Engineer: The target is UDP-N-acetylbacillosamine N-acetyltransferase from Fusobacterium perfoetens: MDHDCVIADYTHISIGAHVAGTVNIGECTWIGAGAIVCNNLSICAECMIGAGALVLRNIIDSGTYIGVPAKLKE

The starting antibody Fv, numbered sequentially along each chain, is: VH: EVKLVESGGGLVKLGGSLKLSCAASGFTFSEHSMSWVRQTPEKRLELVAAINADGSKTYYPDTVKGLFTISRDNAKNTLYLQMSRLKSEDTALYYCTRGFSPSNPLSIAAYWGQGTSVTVSS VL: DIVLTQSTSSLSASLGDRVTITCRASQDINGVLSWYQQRPDGTVKLLIYYADDLKSGVPSRFSGSGSGTDYSLTITNLEQEDIATYFCQQISSSGSSTFGGGTKLEIK

Backbone model:
């Protein structure tokens, strides 16, 4: 987890996950093992970021995001 | 089938008030954020109000803040927009929209109703 | 506020064509850009969200792309039912949402 990040309560950042600089993570959001969150992004509350997922964009709707690039699992 | 049906539009005088309704069906209403988007006679789209699933958080752009009030009744599966001190620029077709997110009022407008027309006249 | 500019307000094309509609943001919107189709009868449907994610049930001839400030919607193999006005929308992390001015697509 890099500089200038804001990590809210009840979040989990799993083993091998990489959170780049200037990232905001909302409450109750889980960053899966080996996932990558690129710099200058915001992830809203109550998200599940799947193992190995690549987050390239802001996430504004809560839910489960998986894949490379990470996409909302409908 | 997700269905959103707006009602309550009509002709109203400058400075008047109007309350719009949106009846929702085909989904669990209490799990989704909702919003009102209007289309002006110039065909511009503007978000005018949004509310999260339990009603605890709302959003208004500065243009209508203090003038419009969004609310919801999760027992009746109905969204409301109370409009006050109406101006000519509030003349528009008002759409009800459903979002993905339960917690944030601002959400992607996944489903839209057909709209209800509001005309503000002097 | 973040301004979305759809530089082309009206576009004519032939059936079967490939068309591209652009949307430029006044500042970086970090990929939270949606595309909507408004048919002549006023029906509005979500096509694309998060710049390039296709909404369930939308034909695969629709696609989105872009990042930062520059985004586009592409329609291949244009069909009669694609006559519509197309709007982009952003939702910023700073808590605002705005729409582009729309691009009207006509079949010649």
């Amino acid at each position: 987890m890099d500089h200038d990040c804001v990590i809210a309560d009840y979040t989990h950042i799993s083993i091998g996950a990489h959170v780049a600089g200037t990232v905001n993570i909302g409450e109750c959001t889980w960053i899966g093992a080996g996932a990558i969150v690129c710099n200058n992004l915001s992830i809203c509350a109550e998200c599940m970021i799947g193992a190995g997922a690549l987050v390239l964009r802001n996430i504004i709707d809560s839910g489960t995001y998986i894949g490379v690039p990470a996409k909302l699992k409908e | 089938e997700v269905k959103l049906v707006e009602s309550g539009g009509g002709l109203v005088k400058l400075g008047g008030s109007l309350k719009l309704s949106c009846a929702a069906s085909g989904f669990t209403f209490s799990e989704h954020s909702m919003s009102w988007v209007r289309q002006t006679p110039e065909k511009r789209l503007e978000l005018v109000a949004a509310i999260n699933a339990d009603g605890s958080k709302t959003y208004y752009p500065d243009t209508v803040k203090g003038l419009f009030t969004i609310s919801r009744d999760n027992a009746k599966n109905t969204l409301y927009l109370q409009m006050s001190r109406l101006k000519s620029e509030d003349t528009a077709l008002y759409y009800c929209t459903r979002g993905f997110s339960p917690s944030n009022p601002l959400s992607i407008a996944a489903y839209w109703g057909q709209g209800t027309s509001v005309t503000v006249s002097s | 506020d973040i301004v979305l500019t759809q530089s082309t307000s009206s576009l004519s094309a032939s059936l079967g064509d490939r068309v591209t509609i652009t949307c430029r943001a006044s500042q970086d919107i970090n990929g939270v850009l949606s595309w909507y189709q408004q048919r002549p009868d006023g029906t509005v449907k979500l096509l694309i969200y998060y710049a390039d994610d296709l909404k369930s049930g939308v034909p695969s001839r629709f696609s989105g792309s872009g990042s930062g400030t520059d985004y586009s919607l592409t329609i291949t193999n244009l069909e009669q039912e694609d006559i519509a006005t197309y709007f982009c929308q952003q939702i910023s992390s700073s808590g605002s949402s705005t729409f582009g001015g729309g691009t009207k697509l006509e079949i010649k």

Analyst: All structures and binding outcomes here are computed predictions, not laboratory measurements.

Engineer: What's heavy Asn104→Ser / light Ser93→Thr likely to do to binding?

Analyst: Likely nothing. In CDR-H3, heavy Asn104 hydrogen-bonds to the backbone of target Ile60, and the shorter serine gives that up. Light residue 93 only grazes target Ser42 and Asn58 either way. The lost bond seems dispensable, at least in this pairing. The starting design remains the parent.

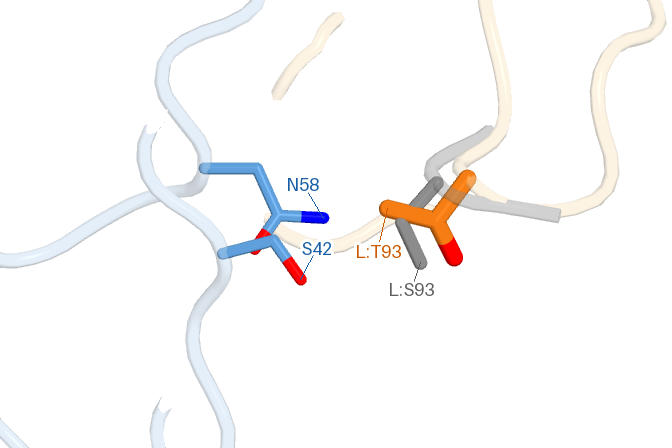
Light Ser93→Thr near target Ser42 and Asn58, with the old side chain gray, the new one orange and target residues blue. Throughout, dashed lines are the polar contacts of just the one model drawn; a bond that most other predictions lack is treated as absent in the text.

Engineer: Does light Tyr50→Val make this a weaker binder?

Analyst: Yes, it's predicted to be far weaker. This CDR-L2 tyrosine rests against target Ile59, Ile60 and Tyr65. It hydrogen-bonds to Tyr65 and the backbone of Ile60 and Asp61, while its own backbone bonds to Arg57. Valine has neither the reach nor the hydroxyl, and the variant has no reliable placement on the target.

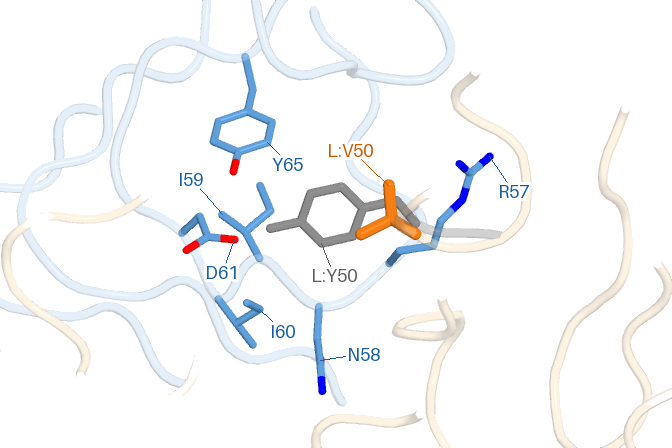
Light Tyr50→Val, laid onto the parent's pose, with target Arg57 through Asp61 and Tyr65.

Engineer: True or false: light Tyr50→Asp would cost the binder some of its binding.

Analyst: True, a large loss is predicted, again without a trustworthy pose. Aspartate can accept hydrogen bonds, but it is short and would put a charge where the ring meets target Ile59 and Ile60. Polarity alone apparently cannot replace tyrosine.

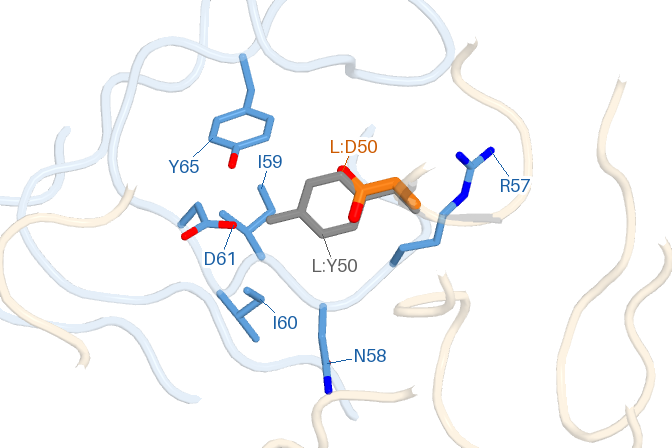
Light Tyr50→Asp, laid onto the parent's pose, with target Ile59, Ile60, Asp61 and Tyr65.

Engineer: Is complex formation favoured or disfavoured by heavy Ser101→Thr?

Analyst: Disfavoured, in the prediction. Heavy Ser101 lies against target Asp61 and bonds to it through its own backbone. Threonine's extra methyl may crowd that close approach, though the variant's pose is too uncertain to show it.

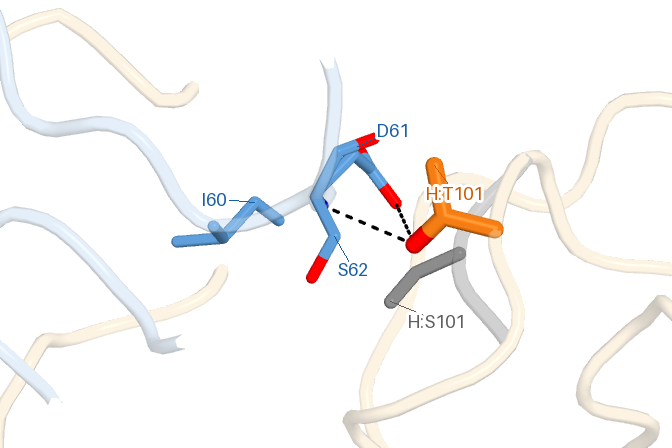
Heavy Ser101→Thr beside target Ile60, Asp61 and Ser62.

Engineer: Would heavy Ser103→Leu make the binder better?

Analyst: Probably not; it looks unchanged. The serine skims target Ala45, Glu46 and Ser62, while leucine settles against Ala45 and Glu46. Added nonpolar contact seems to earn little beside a charged residue, so the parent keeps serine.

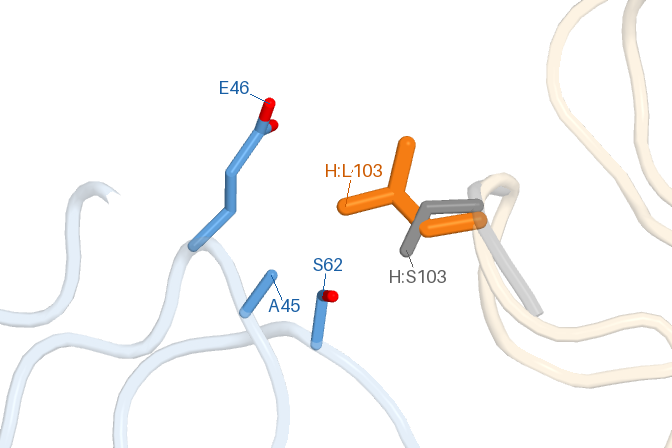
Heavy Ser103→Leu with target Ala45, Glu46 and Ser62.

Engineer: I'm worried light Asn30→His might wreck binding. Should I be?

Analyst: No, it's expected to enhance it. In CDR-L1, histidine preserves asparagine's hydrogen bond to the backbone of target Asn40, its contact with Leu41 and Asn58, and its backbone pairing with Asn58. The ring may fit the surface better, but the unchanged contacts don't explain the gain. This variant becomes the parent.

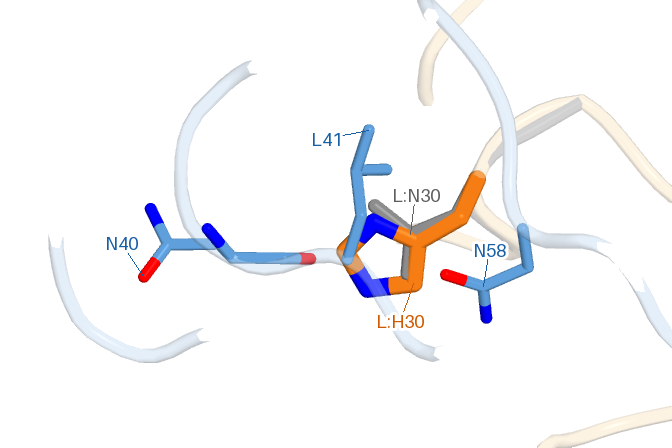
Light Asn30→His with target Asn40, Leu41 and Asn58.

Engineer: What's heavy Ile108→Val likely to do to binding?

Analyst: Likely diminish it. The isoleucine presses against target Ile60 and makes a backbone hydrogen bond to Asp61. Valine, one carbon smaller, hardly reaches either. Light Tyr50 also gains a bond to target Asp61 but loses contact with Ile59 and Tyr65, suggesting that the extra carbon helps seat both chains.

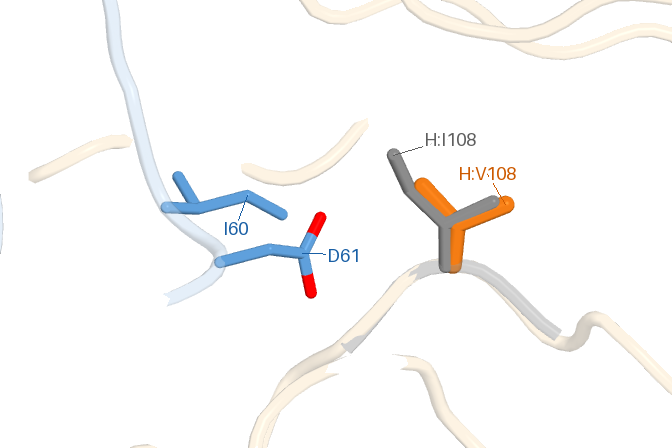
Heavy Ile108→Val next to target Ile60 and Asp61.

Engineer: Does light Gly31→Ser / light Ser56→Arg weaken the binder?

Analyst: Yes, it's modelled as weaker. Light Ser31 makes fuller contact with target Arg57 than glycine does, but light Arg56 finds no steady partner, whereas the original serine brushes target Glu74. Despite some new contacts elsewhere, heavy Ile108 loses its bond to target Asp61, and light Tyr50 slips off target Ile59. Either edit could be responsible.

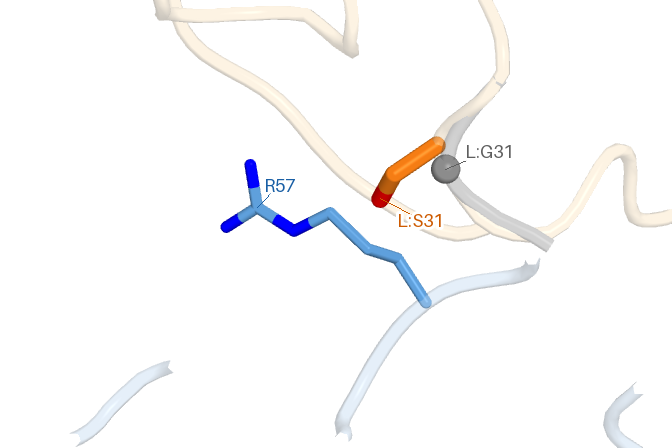
Light Gly31→Ser beside target Arg57.

Engineer: True or false: heavy Ser101→Gly / heavy Ser103→Thr would sacrifice some binding.

Analyst: False; it gains predicted binding. Glycine keeps the backbone bond to target Asp61, while shedding serine's other contacts with Asp61 and Ser62. Heavy residue 103, which bonds to target Ser62 in this parent, adds a backbone bond there as threonine, and both touches and hydrogen-bonds to Glu46. Heavy Phe100 also reaches target Glu74. The loop may be settling more snugly, though this variant can't divide the credit. Both edits carry forward.

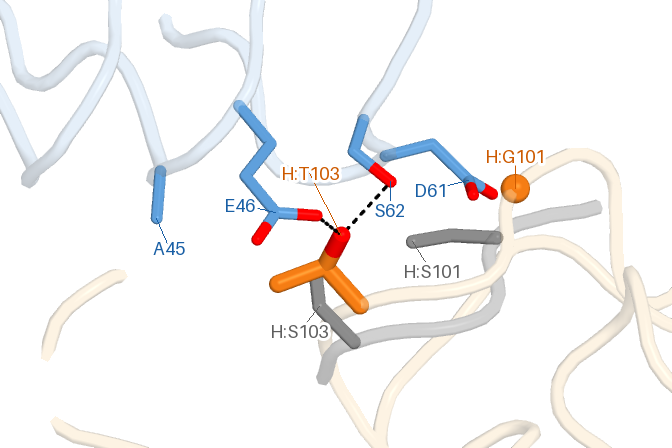
Heavy Ser101→Gly / heavy Ser103→Thr with target Ala45, Glu46, Asp61 and Ser62.

Engineer: Does heavy Pro102→Lys favour or disfavour the complex?

Analyst: It's predicted to favour it. Proline only skirts target Ser62. Lysine forms a salt bridge with Glu46 and a backbone hydrogen bond to Ser62, plausibly helped by its positive charge and a backbone NH that proline lacks. Heavy Thr103 trades its bonds to those residues for one to the backbone of target Ala45, and light Tyr49 and Ser56 gain contacts with target Glu74. This is the new parent.

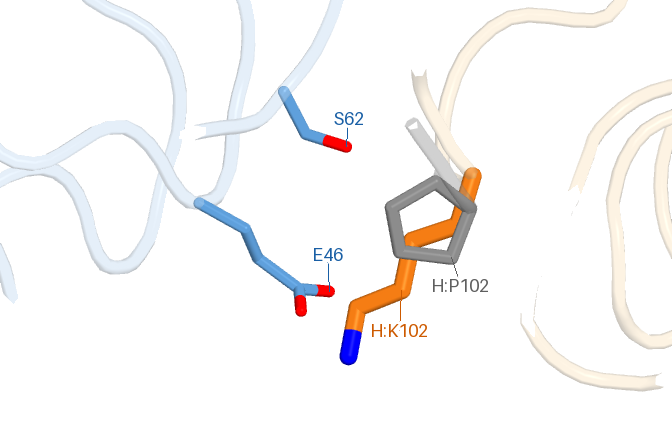
Heavy Pro102→Lys with target Glu46 and Ser62.

Engineer: Would light Tyr50→Met improve the binder?

Analyst: Probably not; it looks far worse. Methionine retains the contacts with target Arg57 but none of those with Ile59, Ile60, Asp61 or Tyr65. Heavy Lys102 loses its hold on target Glu46 and Ser62 as well. A long, flexible, nonpolar side chain seems a poor substitute for a rigid ring tipped with a hydroxyl.

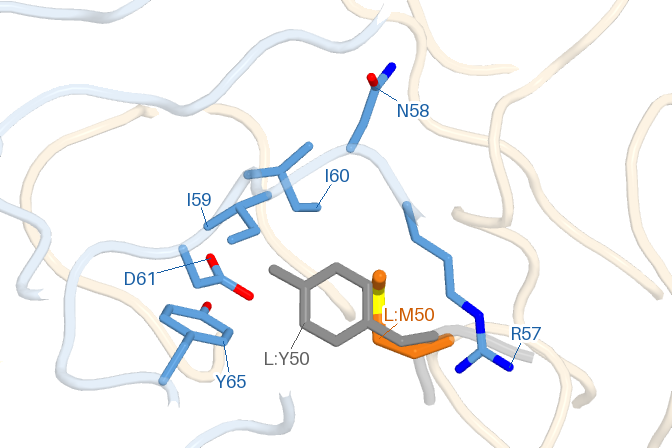
Light Tyr50→Met with target Arg57 through Asp61 and Tyr65.

Engineer: Should I worry that light Val32→Thr / light Tyr50→Lys might wreck binding?

Analyst: Yes, binding is predicted to worsen sharply, and no dependable pose emerges. Threonine puts a hydroxyl where valine meets target Asn58 and Ile60, while lysine replaces the ring with a flexible, charged chain. Losing tyrosine could account for the drop, so threonine's own effect is unknown.

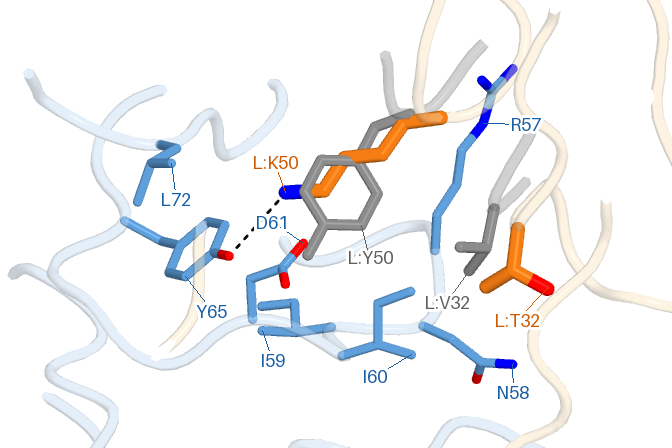
Light Val32→Thr / light Tyr50→Lys with target Arg57, Asn58, Ile60 and Tyr65.

Engineer: What's heavy Leu106→Met / light Tyr50→Ile likely to do to binding?

Analyst: Likely diminish it greatly. Heavy residue 106 has only marginal contact with target Ile60 before and after. Light Ile50, like methionine there, holds on to target Arg57 alone. Heavy Phe100 also leaves target Leu72 and Glu74, and heavy Lys102 loses its salt bridge. The missing tyrosine is again the likelier cause.

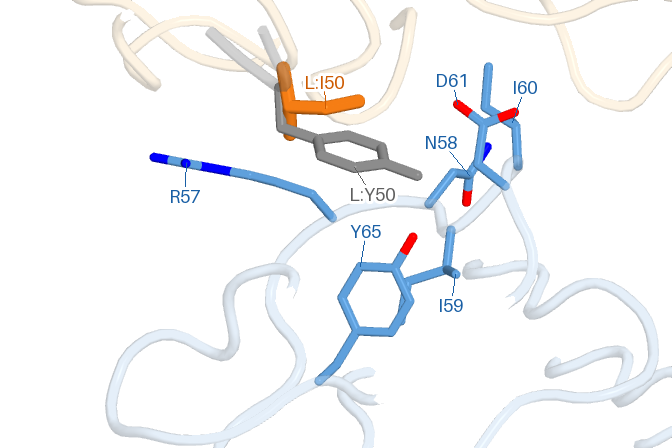
Light Tyr50→Ile with target Arg57, Ile59, Ile60 and Tyr65.

Engineer: Does heavy Gly101→Gln / light Asp52→Glu make this a weaker binder?

Analyst: Yes, much weaker by prediction. Glutamine leans against target Asp61 and Ser62 but lacks glycine's backbone bond to Asp61. Light Asp52 forms salt bridges with target Arg57 and Lys71, whereas glutamate, despite the same charge, merely grazes Arg57. Heavy Lys102 also loses its bonds. Both sites are disturbed, so neither edit can take the blame alone.

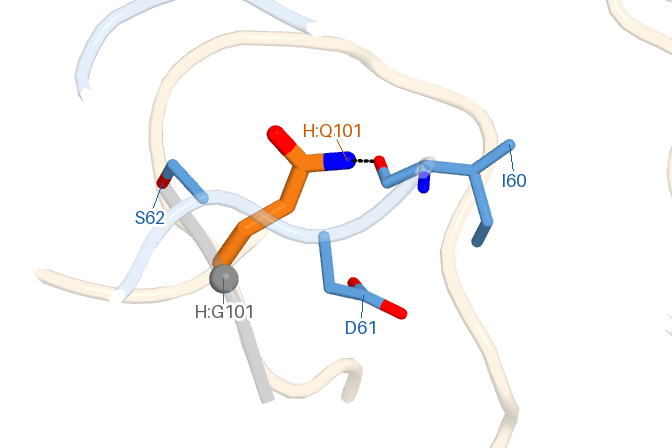
Heavy Gly101→Gln beside target Ile60, Asp61 and Ser62.

Engineer: True or false: going back with heavy Gly101→Ser would cost some binding.

Analyst: True, the modelled binding falls. Serine keeps the backbone bond to target Asp61 and adds contact there, but its neighbours suffer. Heavy Phe100 loses target Glu74, heavy Lys102 its salt bridge to Glu46, and heavy Thr103 its bond to Ala45. This isolates glycine's value in the current loop: its small size or backbone freedom probably lets the neighbours reach their partners.

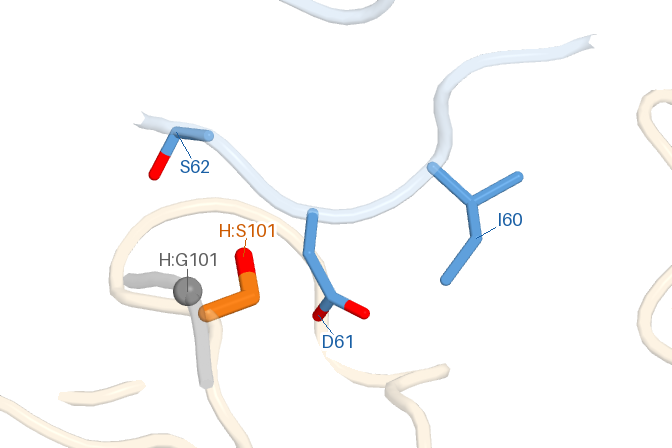
Heavy Gly101→Ser with target Ile60, Asp61 and Ser62.

Engineer: Is complex formation favoured or disfavoured by heavy Phe100→Ile / heavy Thr103→Ile?

Analyst: The prediction disfavours it. Phenylalanine spans target Asp61, Leu72 and Glu74, while isoleucine reaches only Asp61. Heavy Ile103 still touches target Glu46 but, lacking threonine's hydroxyl, drops the bond to Ala45. Between them, heavy Lys102 loses its bonds too. The lost ring, the lost hydroxyl or both may matter.

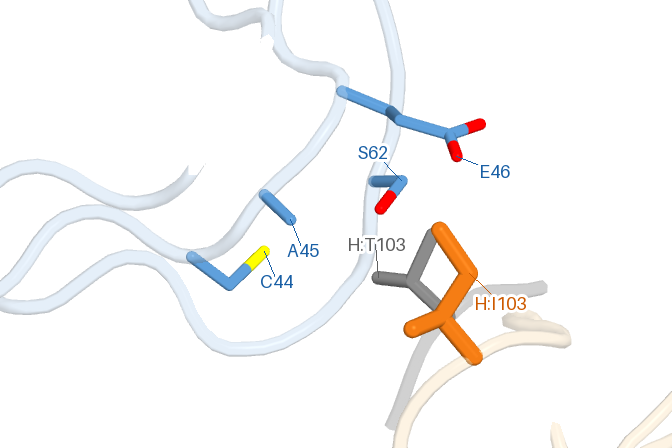
Heavy Thr103→Ile with target Cys44, Ala45, Glu46 and Ser62.

Engineer: Would light Asp52→Trp make the binder better?

Analyst: Probably, yes. Aspartate's salt bridges to target Arg57 and Lys71 give way to a broad ring lying against Arg57 and Pro69. Light Asp53 also loses its bridge to target Lys71, and heavy Thr103 some of its contacts, while light His30 gains contact with target Leu41. Salt bridges exposed to water often contribute little, so covering the arginine and proline may be worth more. The variant becomes the parent.

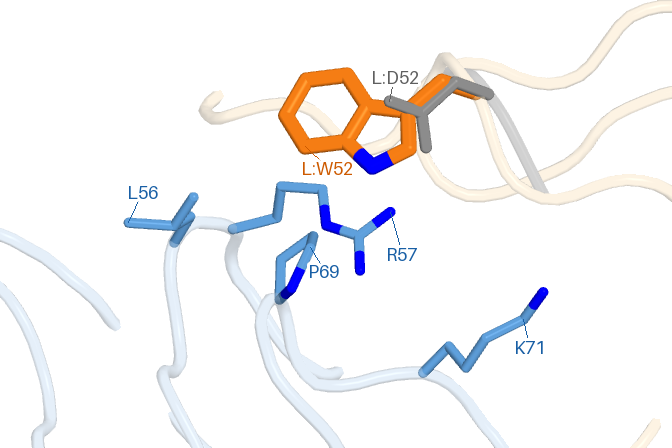
Light Asp52→Trp with target Leu56, Arg57, Pro69 and Lys71.

Engineer: I'm worried heavy Leu106→Lys might ruin binding. Should I be?

Analyst: No, it seems to leave predicted binding alone. Leucine only brushes target Ile60 and Asp61, and lysine only Ile60, forming no salt bridge. The position appears peripheral, and the parent keeps leucine.

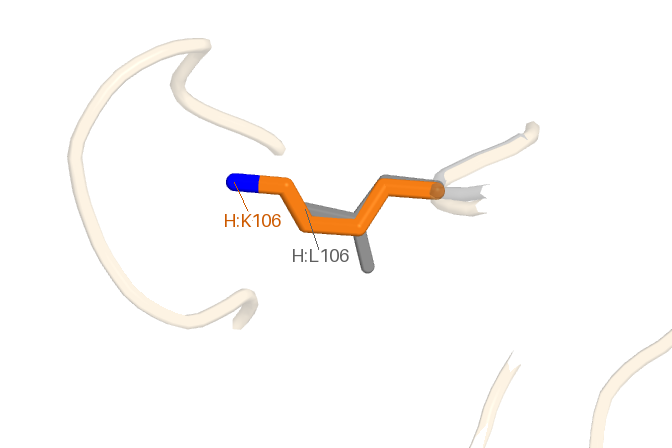
Heavy Leu106→Lys, with no target residue close enough to be drawn.

Engineer: Which design comes out best overall?

Analyst: The one carrying heavy Ser101→Gly / heavy Pro102→Lys / heavy Ser103→Thr / light Asn30→His / light Asp52→Trp. It's predicted to bind far better than the start, with a confidently modelled interface.

Its sequence is: VH: EVKLVESGGGLVKLGGSLKLSCAASGFTFSEHSMSWVRQTPEKRLELVAAINADGSKTYYPDTVKGLFTISRDNAKNTLYLQMSRLKSEDTALYYCTRGFGKTNPLSIAAYWGQGTSVTVSS VL: DIVLTQSTSSLSASLGDRVTITCRASQDIHGVLSWYQQRPDGTVKLLIYYAWDLKSGVPSRFSGSGSGTDYSLTITNLEQEDIATYFCQQISSSGSSTFGGGTKLEIK

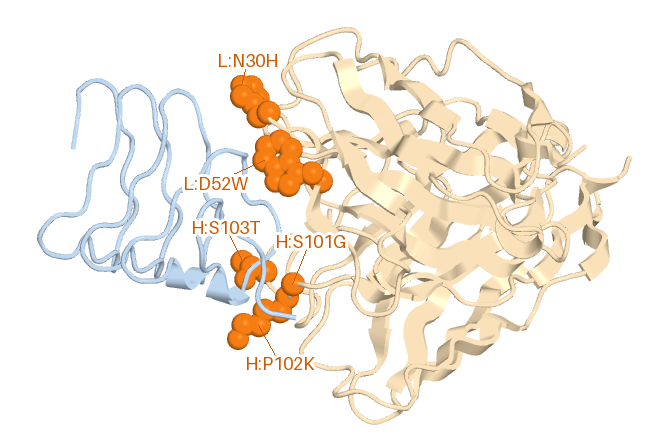
The whole final complex, with the target pale blue, the binder pale orange and side chains that differ from the start as orange spheres.

Engineer: So what does this target want from a binder?

Analyst: The predictions favour a close fit around the target's loop from Arg57 to Ser62. Light Tyr50 is central, combining ring contact with hydrogen bonds, and every variant replacing it fares far worse. Heavy Ile108, light Val32 and light Ile91 supply nonpolar contact with target Ile60, while heavy Ser107 and the backbones of heavy Gly101 and Ile108 bond to target Asp61.

In CDR-H3, they favour glycine at 101 and lysine at 102, facing target Glu46. Heavy Thr103 also bonds to that glutamate, though its separate benefit is unproven. Rings suit the flanks: light His30 by target Asn40, Leu41 and Asn58, light Trp52 against target Arg57 and Pro69, and heavy Phe100 with light Tyr49 over target Leu72 and Glu74.

They argue against replacing light Tyr50 with aliphatic or charged residues, shortening heavy Ile108 or adding bulk at heavy 101. Heavy 104, heavy 106 and light 93 appear tolerant, but the edits tried there offer no predicted gain.